Student: The target is the tRNA threonylcarbamoyladenosine biosynthesis protein TsaE from Turneriella parva.

Target sequence: MRMAVGRYCSLRPVSNGHASRRVTFEAHDLAGFESAARKLGETLSAPALVLLSGDLGAGKTTFVAALLKSRGIDSVTSPTFNLRNDYAAGAWRAVHIDFYRLKESDSAFDLLPPDEDYSDALVFVEWPEKAPPQLLAPFGQKLQVNIALKADGGRSISWQSA

Starting minibinder: PPTRSEVTVRPSGEKDPYTYPLIPANFERIEALVRFYFRRLGVEVVVVDVTTTDLETGARVRNRALISKDDPAKLRRFLDEMARQ

Predicted complex (target, then binder):
């Protein structure tokens, strides 16, 4: 496996000896966007929490779908009325949550219960900023994915430990 | 490919659901249970899952909706959408 290219990764340990590495991709079309998703998917092991941030229409759901397709899950859809989808085949599962339409009367804990067993799960959360921080805290491996629409219509995709 | 789908229904915060096959004959029963939770037990939100299993591969998909007493009609729309898949 070759090392990540330097133009996409450049962080060094800070004062506590901890380091965080940011990986960045510039995608000019759908194929490049899907390649970035596949690259992240190759590095993930359950359990993990993947937080997806970006404006409406930036491609968060498309990114999750492409990532999961690269891991053998072809059935990802954008549901009209539900906020969480689980996809399982074999020894692991994906959990895909979108907090965008969470109402004040709803409990975010019904979508990501802290007492559920996530040992076999890759958990993808769109709009994580709408969730109480305590909801996300129990996960040991967390990644923050940022997707930005560029002026030329392309996408900038980055991720790092959260 | 042949699939089997089930609906589970429980109040927010509770663990033990009622389970029904996802068939139109059960929609009225599911709606009646949810109305009972809202009207008689003071429940404000019900968690509804539809779990679909591909009978050839064993692959499962679970779709979770939160049904608020302020928008009870969302339940029928969700069940109808899931049944079309």
């Amino acid at each position: 496996m070759r090392m990540a290219v330097g133009r996409y990764c450049s962080l060094r340990p800070v004062s506590n000896g901890h380091a965080s590495r940011r990986v960045t991709f510039e995608a000019h079309d759908l194929a490049g966007f899907e390649s970035a998703a596949r690259k992240l998917g190759e590095t993930l092991s359950a359990p993990a929490l993947v937080l997806l941030s970006g404006d409406l229409g930036a491609g968060k759901t498309t990114f999750v779908a492409a990532l999961l397709k690269s891991r053998g899950i072809d059935s990802v859809t954008s549901p009209t009325f539900n906020l969480r989808n689980d996809y399982a085949a074999g020894a692991w599962r994906a959990v895909h949550i979108d907090f965008y339409r969470l109402k004040e009367s709803d409990s975010a804990f019904d979508l990501l219960p802290p007492d559920e067993d996530y040992s076999d799960a890759l958990v993808f959360v769109e709009w994580p900023e709408k969730a109480p921080p305590q909801l996300l805290a129990p996960f040991g491996q967390k990644l923050q994915v940022n997707i930005a629409l560029k002026a030329d219509g392309g996408r900038s995709i980055s991720w790092q430990s959260a | 490919p042949p699939t089997r789908s089930e609906v589970t229904v429980r109040p927010s915060g509770e663990k033990d659901p009622y389970t029904y096959p996802l068939i139109p004959a059960n929609f009225e029963r599911i709606e009646a249970l949810v109305r009972f939770y809202f009207r008689r037990l003071g429940v404000e939100v019900v968690v509804v899952d539809v779990t679909t299993t591909d009978l050839e591969t064993g692959a499962r998909v679970r779709n979770r909706a939160l049904i608020s007493k302020d928008d009870p009609a969302k339940l029928r729309r969700f069940l109808d959408e899931m049944a079309r898949q």

Tutor: Every structure and binding effect we discuss is a prediction, with no measurement behind it.

Student: The first round makes two replacements in the binder, V45L and L66N. V45, on strand 3, rests against target S105, while L66, on strand 4, sits among target L83, D106, D110 and L111. What happens?

Tutor: Computed binding goes down sharply, and no reliable pose emerges. Polar asparagine probably suits the target's leucines poorly, though either replacement could be responsible. The starting design remains the parent, the best so far.

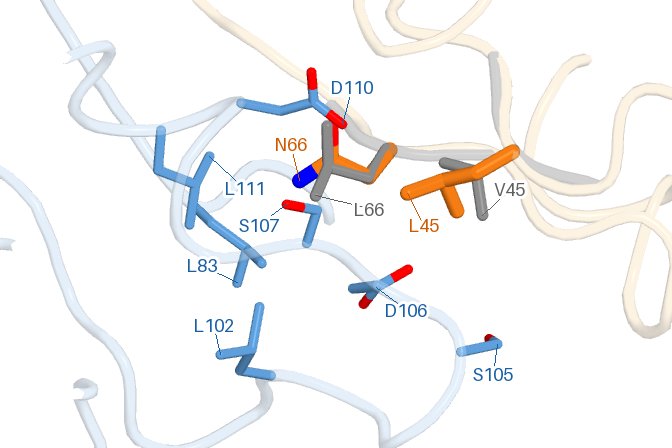
V45L and L66N are overlaid on the parent's pose near target L83, S105 and L111, with old side chains gray, new ones orange and target residues blue. Dashes in these pictures mark polar contacts in a single prediction; a bond that most other predictions lack is treated as absent in the text.

Student: What about R64L? This strand 4 arginine pairs its backbone with target L83 and R84, touches R84 and L111, and hydrogen-bonds to the D110 backbone. Its charge lies near that of R84.

Tutor: Computed binding is essentially unchanged, so the parent stays. Leucine keeps the pairing and R84 packing but loses the D110 and L111 contacts, and a few contacts shift elsewhere. Relief from charge repulsion may offset the losses.

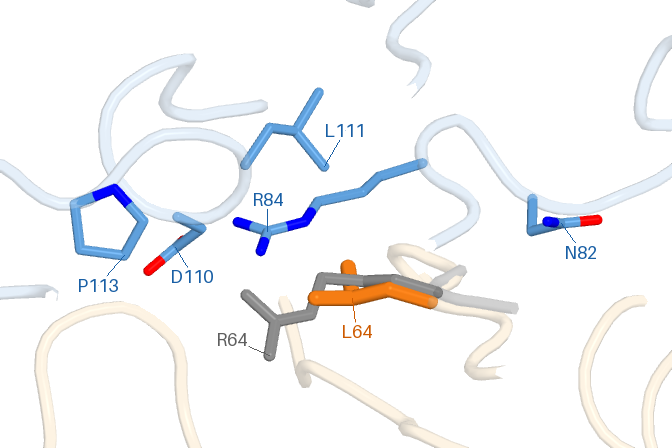
R64L is shown with target R84, D110 and L111.

Student: Suppose that arginine changes through R64E, together with F78V on helix 2, where the phenylalanine lies against target F81 and N82?

Tutor: That design is far less likely to bind, by the model, and its placement is uncertain. Glutamate might be repelled by target D110, or valine might leave a gap.

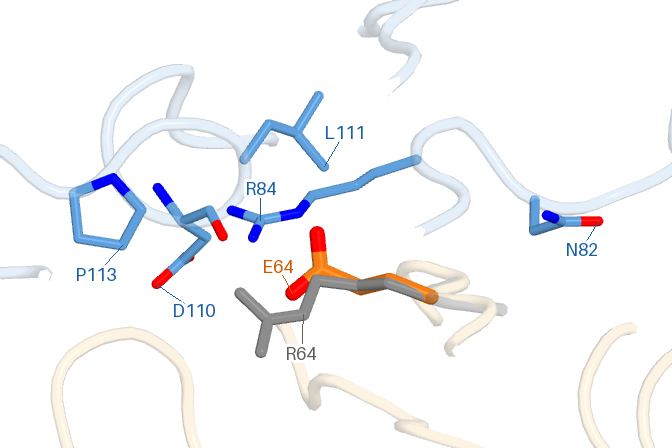
R64E is overlaid on the parent's pose beside target R84, D110 and L111.

Student: Binder S12, in a loop, hydrogen-bonds to target D110. How does S12H fare?

Tutor: Computed binding drops steeply, with no dependable pose. The histidine ring may be too bulky to stand in for a small hydroxyl.

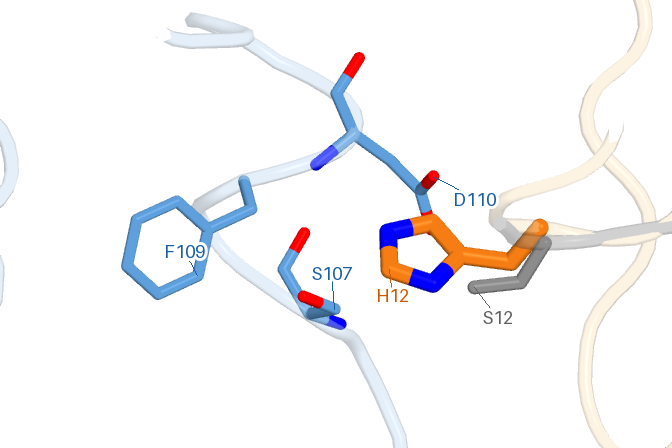
S12H is superimposed on the parent's pose near target S107, F109 and D110.

Student: And L66Q alone, at the leucine nestled against target L83, D106, D110 and L111?

Tutor: By the model, it is much less likely to bind. No trustworthy complex is predicted. Both polar amides tried here accompany large losses, suggesting that this patch needs a hydrophobic partner.

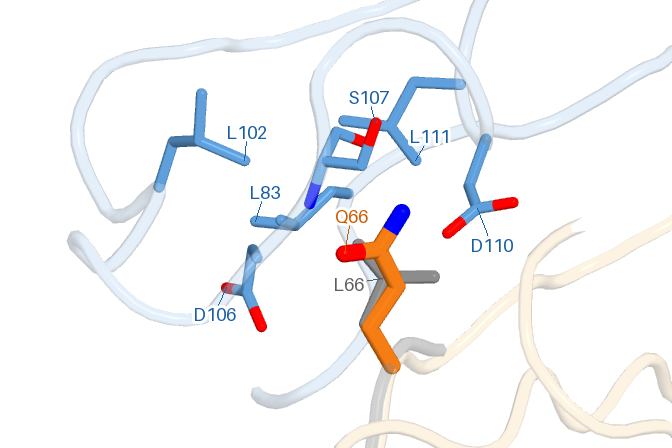
L66Q is overlaid on the parent's pose among target L83, D106, D110 and L111.

Student: On strand 4, N63 hydrogen-bonds to target N85. What does N63D do?

Tutor: It sends computed binding far down and leaves the pose unresolved. Aspartate has nearly the same shape, so the likely cause is its negative charge or the loss of a hydrogen-bond donor.

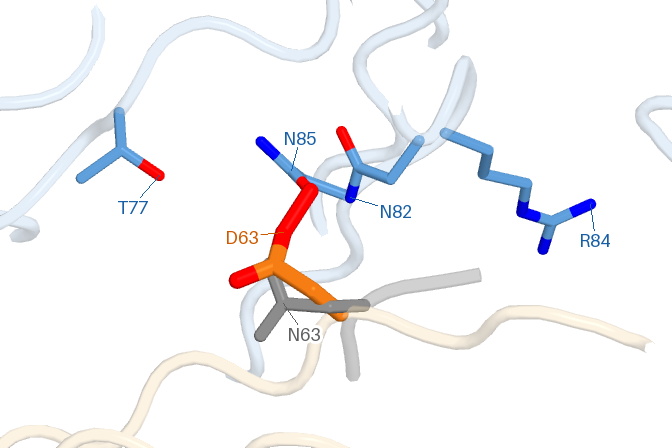
N63D appears with target N82, R84 and N85.

Student: Back at the serine that bonds to target D110, what about S12E?

Tutor: Computed binding falls a long way, and the binder cannot be placed with confidence. Glutamate would bring a longer, negatively charged side chain up to an aspartate, which probably repels it.

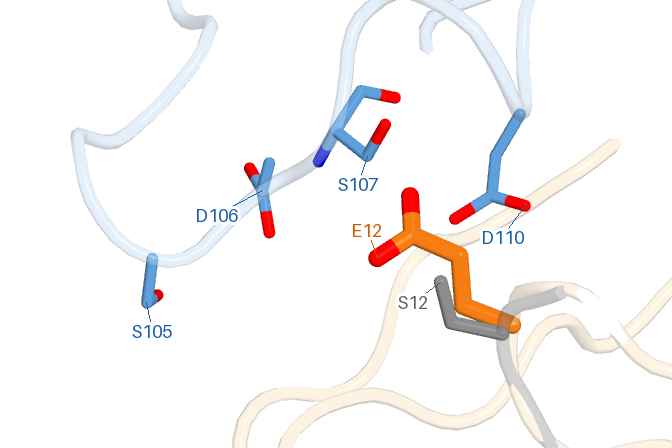
S12E is laid onto the parent's pose near target D106, S107 and D110.

Student: R62, on strand 4, pairs its backbone with target D86 and also rests against it. What follows from R62Y?

Tutor: The design becomes far less likely to bind, by the model. There is no firm pose to inspect, but a bulky, rigid ring may fit poorly beside the paired strands.

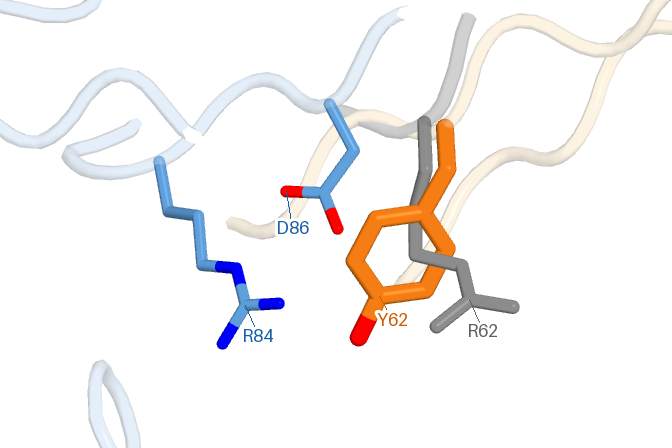
R62Y is shown beside target R84 and D86.

Student: Binder M82, on helix 2, only grazes the target's N82. How about M82Q?

Tutor: Computed binding goes up, and this becomes the parent. The glutamine makes no lasting target contact. Among several shifts nearby, binder R64 gains a backbone hydrogen bond to target N82 and loses one to L83. These contacts do not clearly explain the gain.

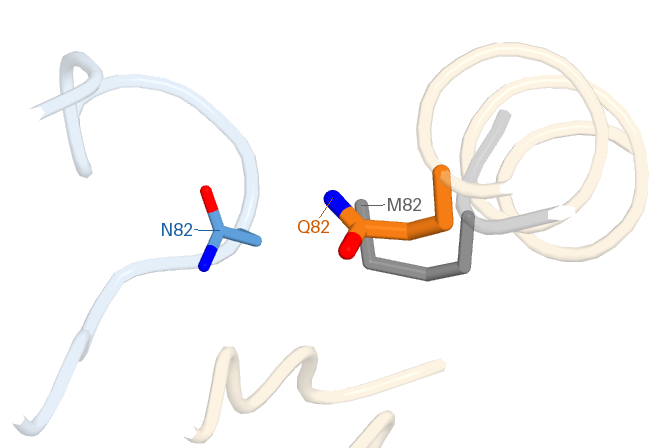
The binder's M82Q is shown with target N82.

Student: In this parent, R62 pairs with the backbone of target D86, forms a salt bridge with it, and lies near the positive R84. What does R62T give?

Tutor: A design more likely to bind, by the model, so it is carried forward. Threonine keeps only the backbone pairing. Removing repulsion may help, but tyrosine removed the charge too, so threonine's compact, branched shape, which suits strands, probably matters.

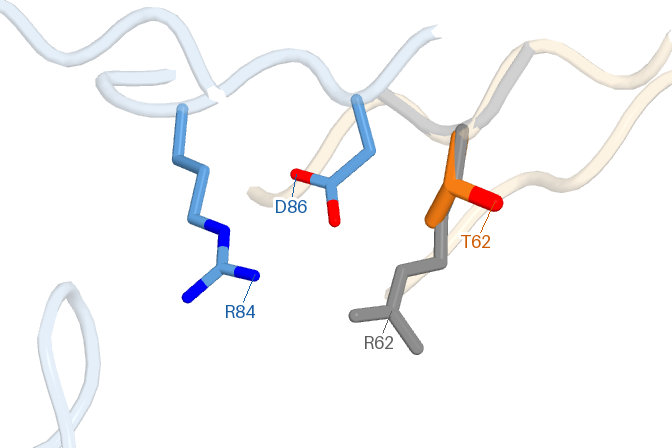
R62T is shown beside target R84 and D86.

Student: Now take T62S with R64K. T62 pairs with target D86, while R64 hydrogen-bonds to target N82, R84 and D110.

Tutor: Computed binding goes down heavily, leaving no convincing pose. Serine favors strands less than threonine, and lysine lacks arginine's broad hydrogen-bonding tip. Either could account for it.

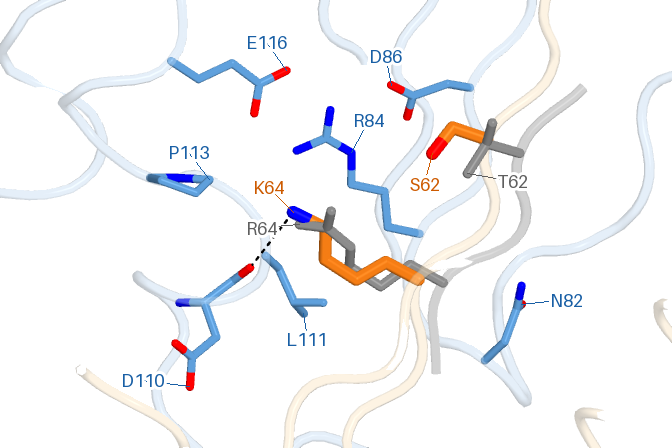
T62S and R64K appear with target N82, R84, D86 and D110.

Student: What about T19V with F78K? T19, on strand 2, has no stable contact with the target, and F78 now leans on target N82.

Tutor: Computed binding rises, and both replacements join the parent. K78 hydrogen-bonds to target N82, while V19 still makes no stable contact. Among other shifts, binder N63 regains its bond to target N85. The lysine's bond may help, or valine may steady its strand, but their effects cannot be separated.

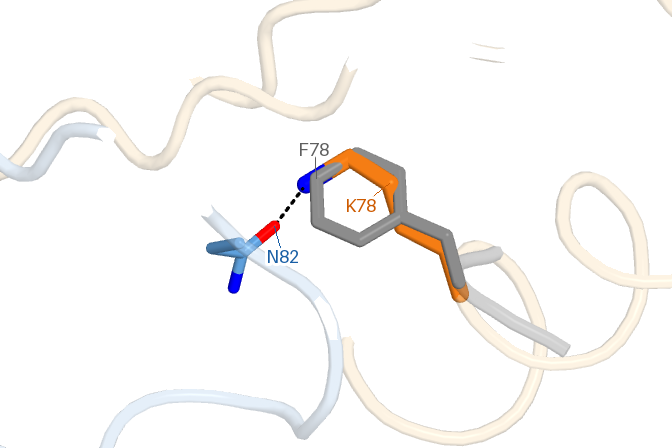
F78K is shown with target N82.

Student: V61, on strand 4, sits against target Y87. What happens with V61D?

Tutor: By the model, the binder is much less likely to bind, and it finds no reliable position. Aspartate probably spoils a nonpolar contact with the ring, and it is also a poor strand former.

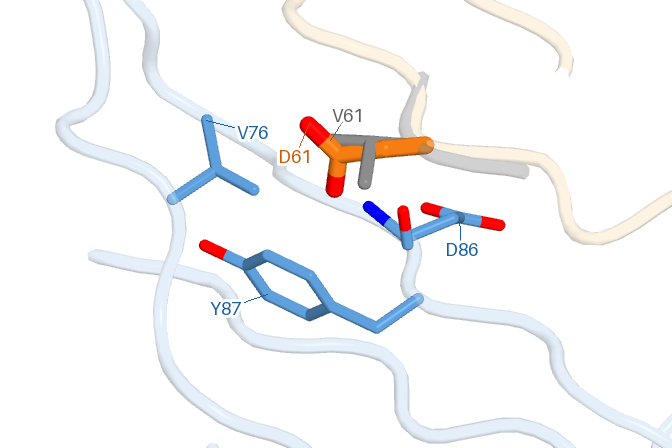
V61D is overlaid on the parent's pose near target V76, D86 and Y87.

Student: And V47G with R64E? V47, on strand 3, touches target D110, and R64 contacts target L83, R84, D110 and L111.

Tutor: There is a large fall in computed binding. The binder adopts a different pose, in which neither new residue holds on to the target. Glycine may loosen the strand, and R64E has again accompanied a loss, though it is not tried alone.

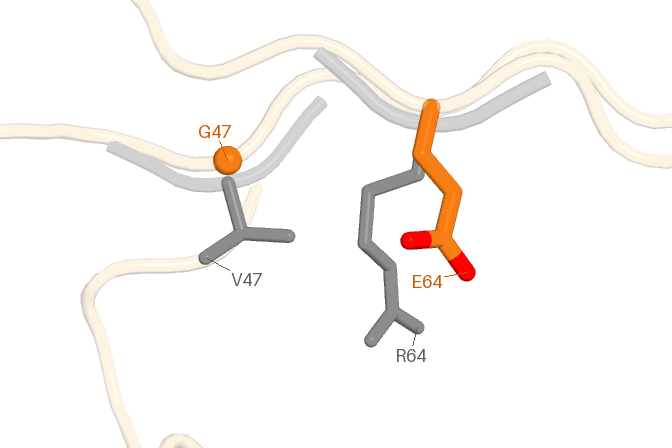
V47G and R64E are shown with the parent binder laid onto the variant's pose, with no target residue close enough to draw.

Student: What if S12E is combined with E81L? S12 still bonds to target D110, and binder E81, on helix 2, hydrogen-bonds to the side chain and backbone of target T80.

Tutor: Computed binding goes far down, without a credible pose. S12E alone did that to an earlier parent, so the cost of E81L is unknown, although a leucine side chain cannot make those bonds.

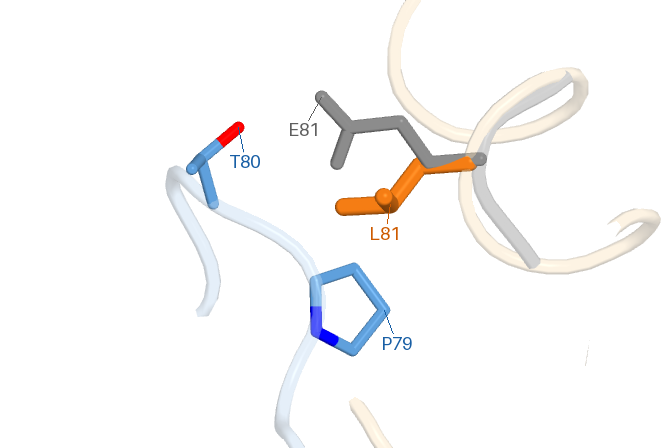
E81L is superimposed on the parent's pose beside target P79 and T80.

Student: Binder K78 hydrogen-bonds to target N82. How does K78R compare?

Tutor: It is far less likely to bind, by the model, so lysine stays. Arginine keeps the bond, but binder V45 loses touch with target S105, and binder K74 with target F81. The larger group may nudge the interface, though that hardly explains so large a drop.

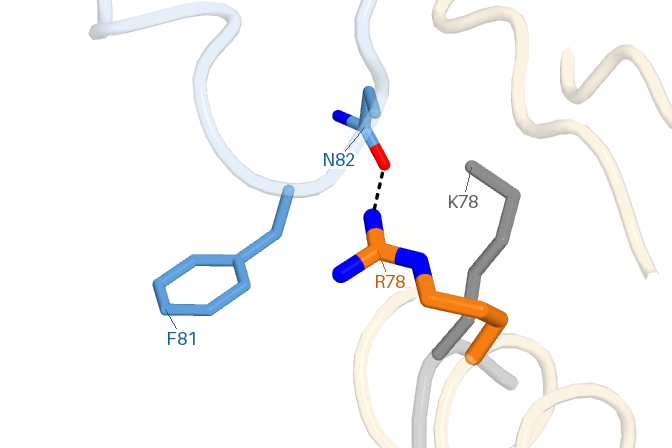
K78R is shown with target F81 and N82.

Student: Which design comes out best overall?

Tutor: The one carrying T19V, R62T, F78K and M82Q, whose computed binding is far above that of the start. Its interface is confidently predicted, and in it binder Q82 rests against target P79.

Final sequence: PPTRSEVTVRPSGEKDPYVYPLIPANFERIEALVRFYFRRLGVEVVVVDVTTTDLETGARVTNRALISKDDPAKLRRKLDEQARQ

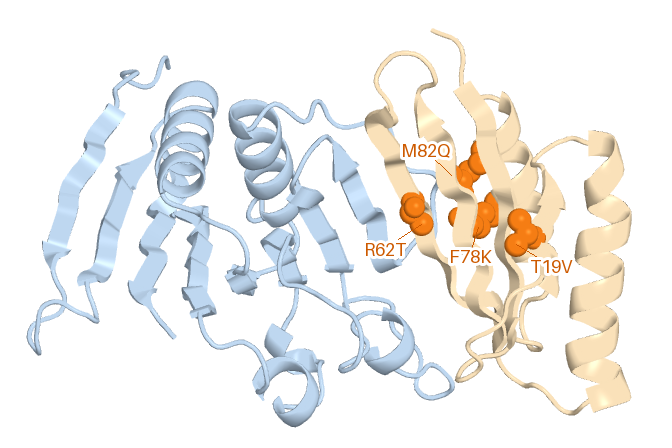
The whole final complex shows the target in pale blue and the binder in pale orange, with side chains that differ from the start as orange spheres.

Student: So what does this target want from a binder?

Tutor: The predictions favor a binder strand, positions 60 to 64, whose backbone pairs with the target strand running from L83 to A88. Along it they favor nonpolar valine at 61 against target Y87, threonine at 62, and a neutral amide at 63 for target N85. Arginine and leucine do about equally well at 64. Just beyond, hydrophobic L66 meets target L83 and L111.

On one flank, they favor a small hydrogen-bond donor at binder position 12 facing target D110, with binder R10 and K15 forming salt bridges to target D110 and D115. On the other, helix 2 covers target F81 and offers K78 to target N82 and E81 to target T80, with glutamine preferred over methionine at 82.

They disfavor acidic side chains at binder positions 12, 61 and 63, the rings tried at 12 and 62, a polar amide at 66, and arginine at 78. Glutamate at 64 is suspect too, though only from paired replacements.